Student: The target is a CBS domain-containing protein from a Saprospiraceae bacterium. Its site is mostly helical, with a hydrophobic patch bordered by charged residues.

Target sequence: MLSKTPISQIMTKDVVVLDINDNLTEAERVFGNRSLRHAPVLDNGQVVGMLSLVDLRRNLQVDDQPEAFMRASRVGDLMTPDPVSVQVNASVLEVASIFTGDDFHAIPVLEGDRIAGIVSTTDIIKFLIDSDREGD

Starting minibinder, 90 residues: SRELEEDIEDFEEILEELKERVKNMTEGDVDIVLAIPIMIRKFKAEGNPEIVDELMELFKMAIEVMKKNDGKFSKERIEAVEKLLKKVSR

Tutor: All the structures and binding effects we discuss are computed predictions, not laboratory measurements. Each candidate is built on the best design so far, the baseline, and compared with it.

Student: Does Glu17Leu + Arg21Leu + Leu84Glu improve binding?

Tutor: No, predicted binding is far worse. In the baseline, binder Glu17 and Arg21 form salt bridges with target Arg133 and Asp132, respectively. Leucine can make neither, which may explain the loss, though the candidate cannot be placed reliably.

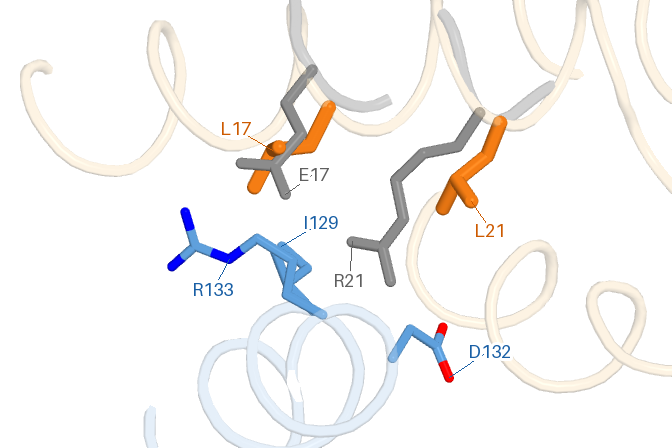
Glu17Leu + Arg21Leu overlaid on the baseline pose near target Ile129, Asp132 and Arg133, with old side chains gray, new ones orange and target residues blue. Only one of the repeated predictions is pictured each time, with dashes for its possible hydrogen bonds; the text goes by what most predictions agree on, which may be fewer bonds.

Student: Is binding diminished in the Glu17Phe + Asp31Met + Ile38Tyr candidate?

Tutor: Yes, greatly, in the prediction, and its pose is uncertain. Binder Ile38, on helix 2, nestles among target Ala96, Phe99, Thr100, Thr121 and Ile125. Tyrosine may be too bulky there, but the salt bridge from binder Glu17 goes too.

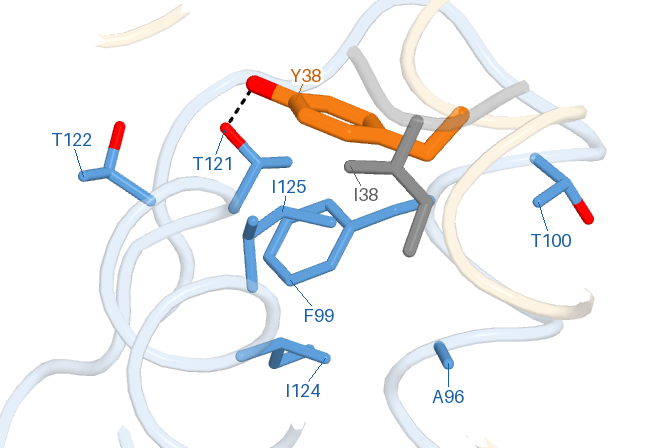
Ile38Tyr among target Ala96, Phe99, Thr100, Thr121 and Ile125.

Student: Tell me plainly whether Phe11Trp + Gly28Arg + Ala45Tyr helps or harms.

Tutor: It helps predicted binding greatly and becomes the baseline. On binder helix 2, Ala45 only grazes target His105, whereas Tyr45 lies against target Val54 and His105 and hydrogen-bonds to Ser52, Asp55 and, through its backbone, Arg58. Binder Trp11 reaches target Thr122 and Ile125, where phenylalanine has no lasting contact. Binder position 28 has none before or after, so the larger aromatics probably supply the gain.

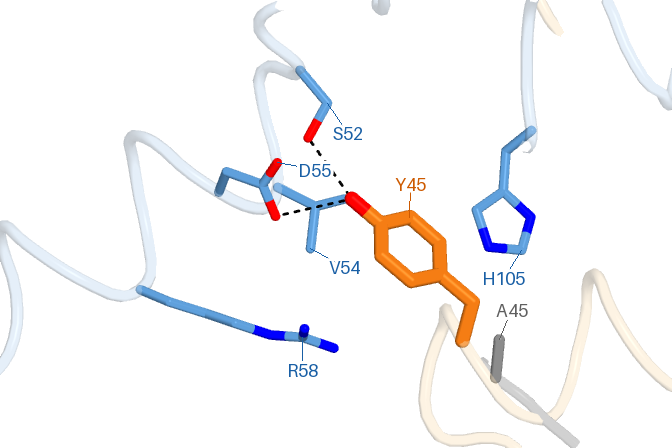
Ala45Tyr with target Ser52, Val54, Asp55, Arg58 and His105.

Student: Does Asp31Leu + Pro37Asn + Arg41Lys weaken binding?

Tutor: No, it strengthens predicted binding, and these helix 2 mutations join the baseline. Binder Leu31 still meets target Leu2, plausibly a better match than aspartate, and binder Asn37 keeps proline's contact with target Thr100. Binder Lys41 retains the salt bridge to target Asp103, while its hydrogen bond moves from the backbone of Thr100 to that of Asp102. The credit cannot be divided.

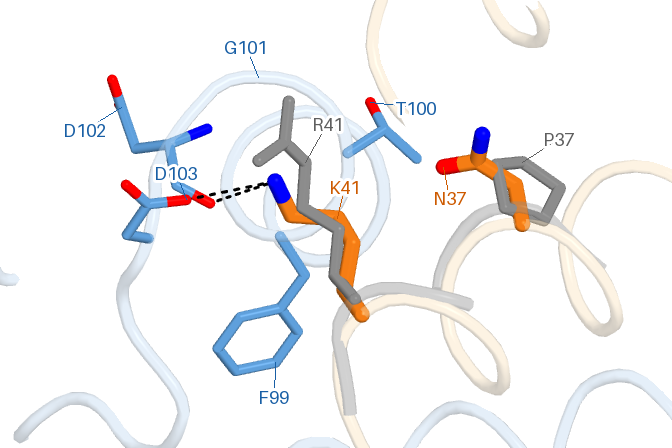
Arg41Lys + Pro37Asn beside target Phe99 through Asp103.

Student: Does Arg2Phe + Lys42Glu + Lys75Gln improve binding?

Tutor: No, it is predicted to bind far worse. Binder Lys42 hydrogen-bonds to target Thr122 and touches Ile125; glutamate bonds to His105 and Thr121 instead. Binder Phe2 and Gln75 find no stable partner. The charge reversal on helix 2 is my suspect, perhaps because this part of the target is already acidic.

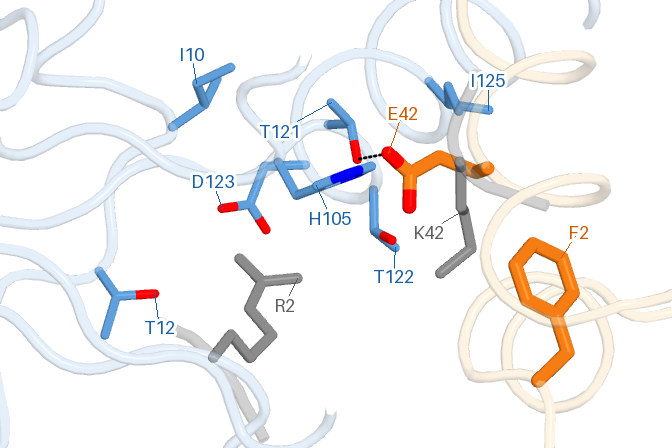
Lys42Glu + Arg2Phe with target Thr12, His105, Thr121 and Thr122.

Student: Is binding diminished with Glu3Arg + Ile32Glu + Tyr45Leu?

Tutor: Yes, computed binding drops sharply, leaving no dependable pose. Leucine lacks the hydroxyl that binder Tyr45 offers target Ser52 and Asp55. Also, binder Ile32 rests against target Asp132, which could repel a glutamate.

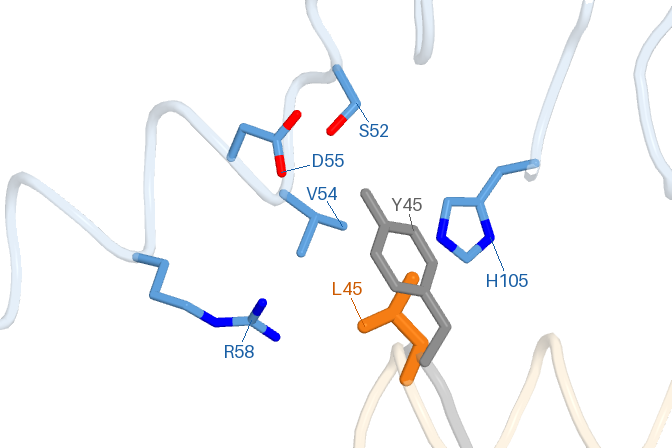
Tyr45Leu with target Ser52, Val54, Asp55 and His105.

Student: Does Ser1Glu + Leu18Ala + Leu34Tyr help or harm?

Tutor: It harms predicted binding. Binder Tyr34 sits more fully against target Leu93 and Thr100 than leucine does. On helix 1, however, binder Ala18 hardly reaches target Ile129, which leucine covers, and binder Arg21 loses its salt bridge to target Asp132. Those losses may outweigh the gains.

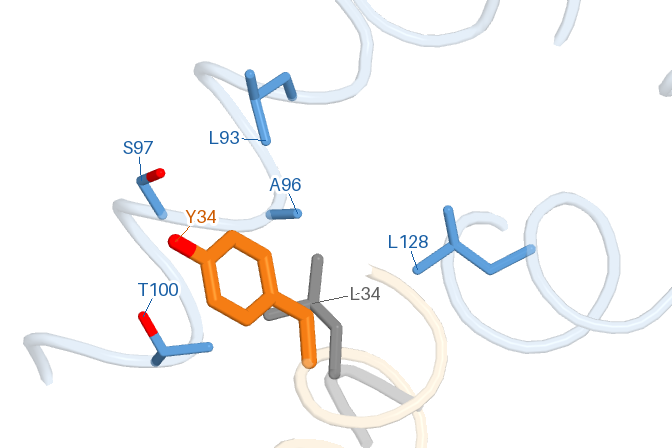
Leu34Tyr near target Leu93, Thr100 and Leu128.

Student: Does Arg28Trp + Lys41Glu + Tyr45Asp weaken binding?

Tutor: Yes, severely, by prediction. The pose is unresolved, but the baseline suggests repulsion: binder Lys41 pairs with target Asp103 and binder Tyr45 with target Asp55, so both replacements would set acid against acid.

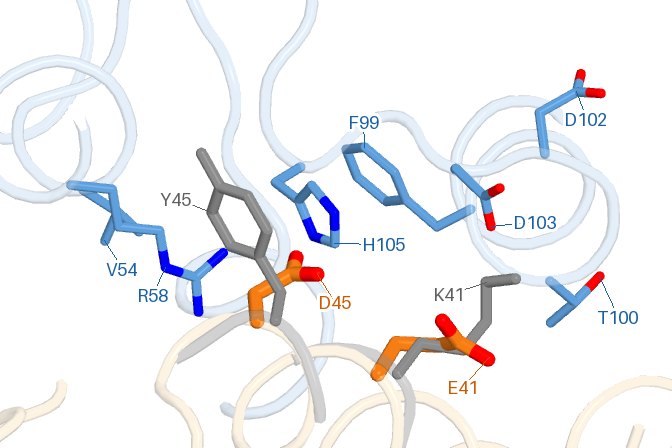
Tyr45Asp + Lys41Glu overlaid on the baseline pose near target Val54, Asp103 and His105.

Student: Does Glu3Asp + Ala35Val + Met39Phe improve binding?

Tutor: No, modelled binding is much worse, with no trustworthy placement. Binder Glu3 only skims the target around Arg37. On helix 2, binder Ala35 fits against target Leu128 and Ile129, and binder Met39 against target Ile125. A branched valine and a rigid ring may overcrowd that face.

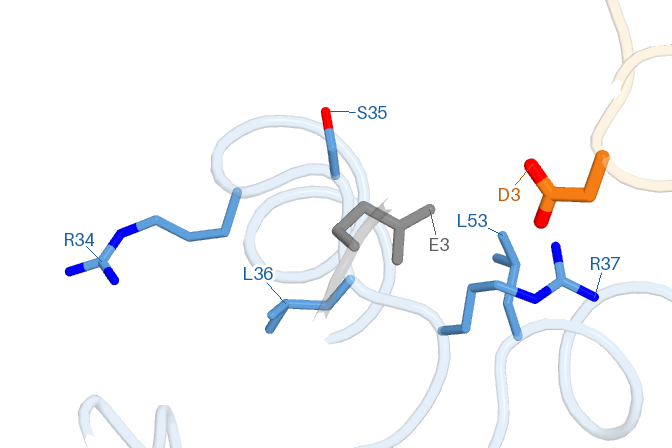
Glu3Asp overlaid on the baseline pose near target Ser35, Leu36 and Arg37.

Student: Is binding diminished in the Arg21Asn + Tyr45Met + Glu46Asp candidate?

Tutor: Yes, predicted binding falls, and the pose changes. The shorter binder Asn21 and Asp46 lose the salt bridges to target Asp132 and Arg37, respectively. Binder Met45 merely brushes target Asp103 and His105, without tyrosine's hydrogen bonds. Any of these could contribute.

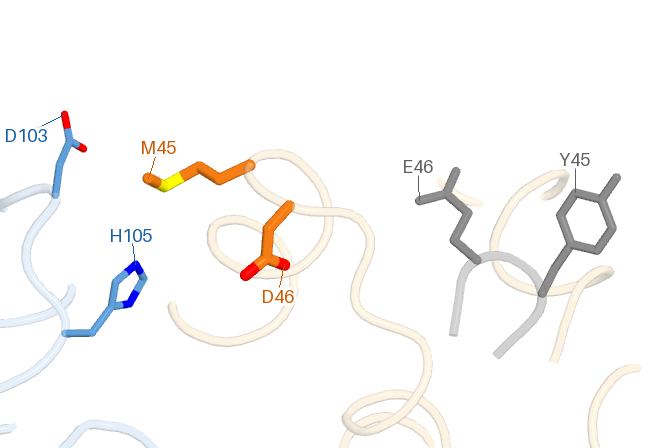
Tyr45Met + Glu46Asp near target Asp103 and His105, with the old binder overlaid on the new pose.

Student: Tell me plainly whether Glu6Asp + Arg21Tyr + Leu84Ile helps or harms.

Tutor: It harms predicted binding badly. Tyrosine cannot replace the charge binder Arg21 presents to target Asp132, and shortening binder Glu6 may break its hydrogen bond to target Thr122. Without a reliable pose, this remains inference.

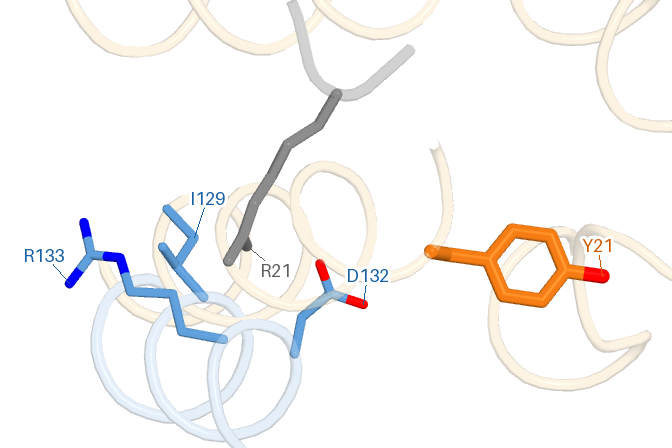
Arg21Tyr overlaid on the baseline pose near target Ile129, Asp132 and Arg133.

Student: Does Ser1Gly + Arg2Gln + Arg21Leu weaken binding?

Tutor: Yes, the predicted loss is large. The binder's tip, previously just grazing the target, gains contacts: Gly1 hydrogen-bonds to target Asp123, and binder Gln2 to the target backbone at Val16, Arg37 and His38. But binder Leu21 gives up the salt bridge to target Asp132, and the new contacts apparently do not compensate.

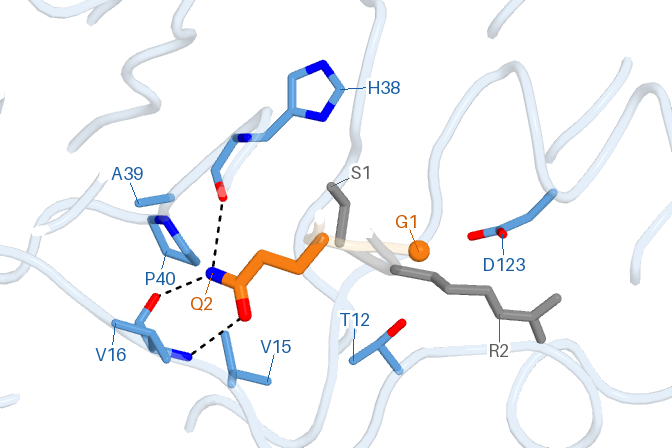
Arg2Gln + Ser1Gly with target Val15, Val16, His38 and Asp123.

Student: Does Leu34Tyr + Ile38Val + Tyr45Phe improve binding?

Tutor: No, expected binding is far worse, and the pose is doubtful. Binder Val38 would fill less of the hydrophobic patch, and binder Phe45 has no hydroxyl for target Ser52 and Asp55. These small trims may matter, though Leu34Tyr also appears in an earlier losing candidate.

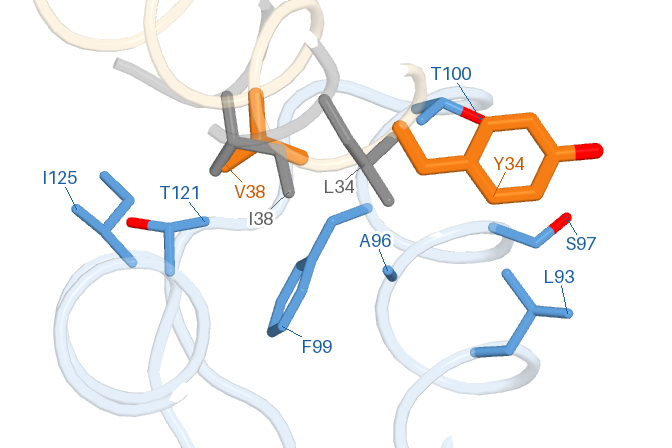
Ile38Val + Leu34Tyr with target Leu93, Ala96, Phe99 and Ile125.

Student: Is binding diminished with Arg2Phe + Glu5Pro + Leu34Met?

Tutor: No, predicted binding is enhanced, and this becomes the baseline. Binder Arg2 only brushes target Thr12, but Phe2 lies along target Ile125, Lys126, Ile129 and Arg133, its backbone hydrogen-bonding to Asp130. Flexible binder Met34 settles against target Leu93 and Ala96, improving on leucine's light touch. The same Phe2 finds no partner in the earlier Lys42Glu candidate, so context seems to matter. Binder Pro5, without lasting contacts itself, may steer the loop.

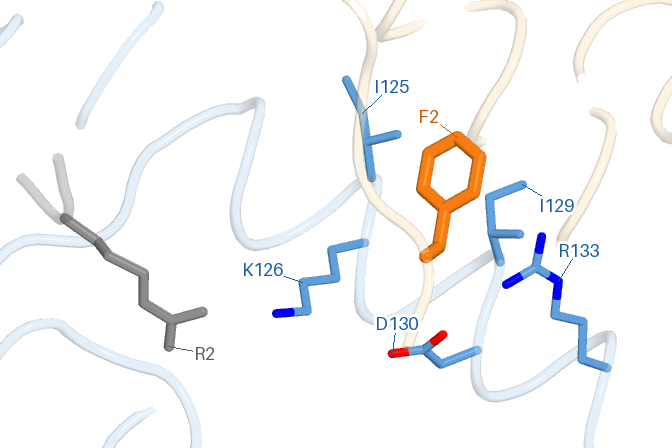
Arg2Phe with target Ile125, Lys126, Ile129, Asp130 and Arg133, the old binder overlaid on the new pose.

Student: Does Arg28Lys + Lys42Glu + Tyr45Ser help or harm?

Tutor: It harms predicted binding greatly. Binder Lys42 now sits near the like-charged target Arg37, and glutamate again bonds to target His105 and Thr121, which looks favorable. Yet binder Ser45 scarcely reaches target His105 and loses tyrosine's other partners, a likely cost.

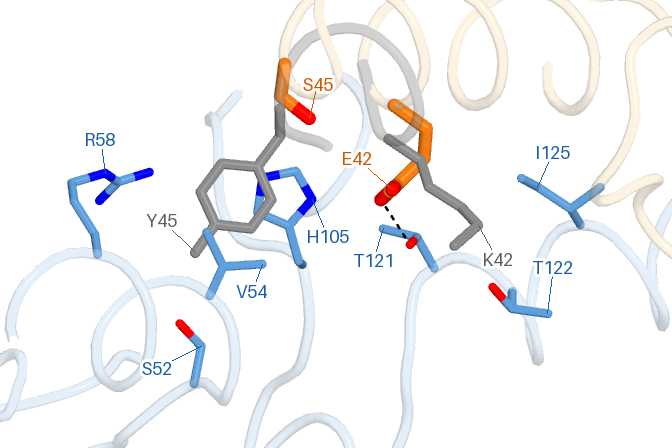
Tyr45Ser + Lys42Glu with target Ser52, Val54, His105 and Thr121.

Student: Does Phe2Leu + Glu6Asp + Leu84Tyr weaken binding?

Tutor: Yes, modelled binding is far weaker. Binder positions 6 and 84 stay marginal, but the opening loop relocates, with binder Leu2 meeting target Glu28, Leu53, Leu56 and Arg57. Binder Glu3 loses its salt bridge to target Lys126, and binder Leu4 leaves target Ile125. The phenylalanine ring may be what anchors this loop.

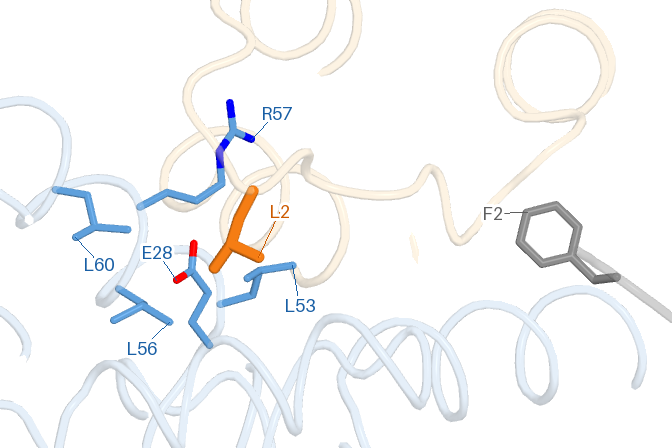
Phe2Leu with target Glu28, Leu53, Leu56 and Arg57, the old binder overlaid on the new pose.

Student: Which design is best overall?

Tutor: The one carrying Phe11Trp + Gly28Arg + Ala45Tyr, then Asp31Leu + Pro37Asn + Arg41Lys, then Arg2Phe + Glu5Pro + Leu34Met. It is predicted to bind far better than the start.

Final sequence: SFELPEDIEDWEEILEELKERVKNMTERDVLIVMAINIMIKKFKYEGNPEIVDELMELFKMAIEVMKKNDGKFSKERIEAVEKLLKKVSR

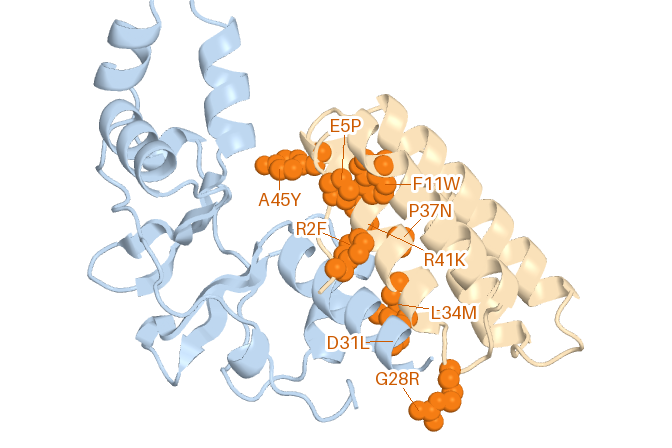
The whole final complex, target pale blue and binder pale orange, with side chains that differ from the start as orange spheres.

Student: What does this target want from a binder?

Tutor: The predictions favor a closely fitted hydrophobic face on binder helix 2, made of Leu31, Met34, small Ala35, Ile38 and Met39, with binder Phe2 also covering target Ile125 and Ile129. At binder position 45 they favor tyrosine, its ring for target Val54 and His105 and its hydroxyl for Ser52 and Asp55. Around the edge they favor complementary charges: binder Glu17 for target Arg133, binder Arg21 for target Asp132 and Asp136, and binder Lys41 for target Asp103.

Because the mutations come in groups, each single-position lesson is an inference. Still, the predictions argue against replacing binder Arg21 or Tyr45, putting acids at 41 or 42, resizing Ile38, or crowding positions 34, 35 and 39.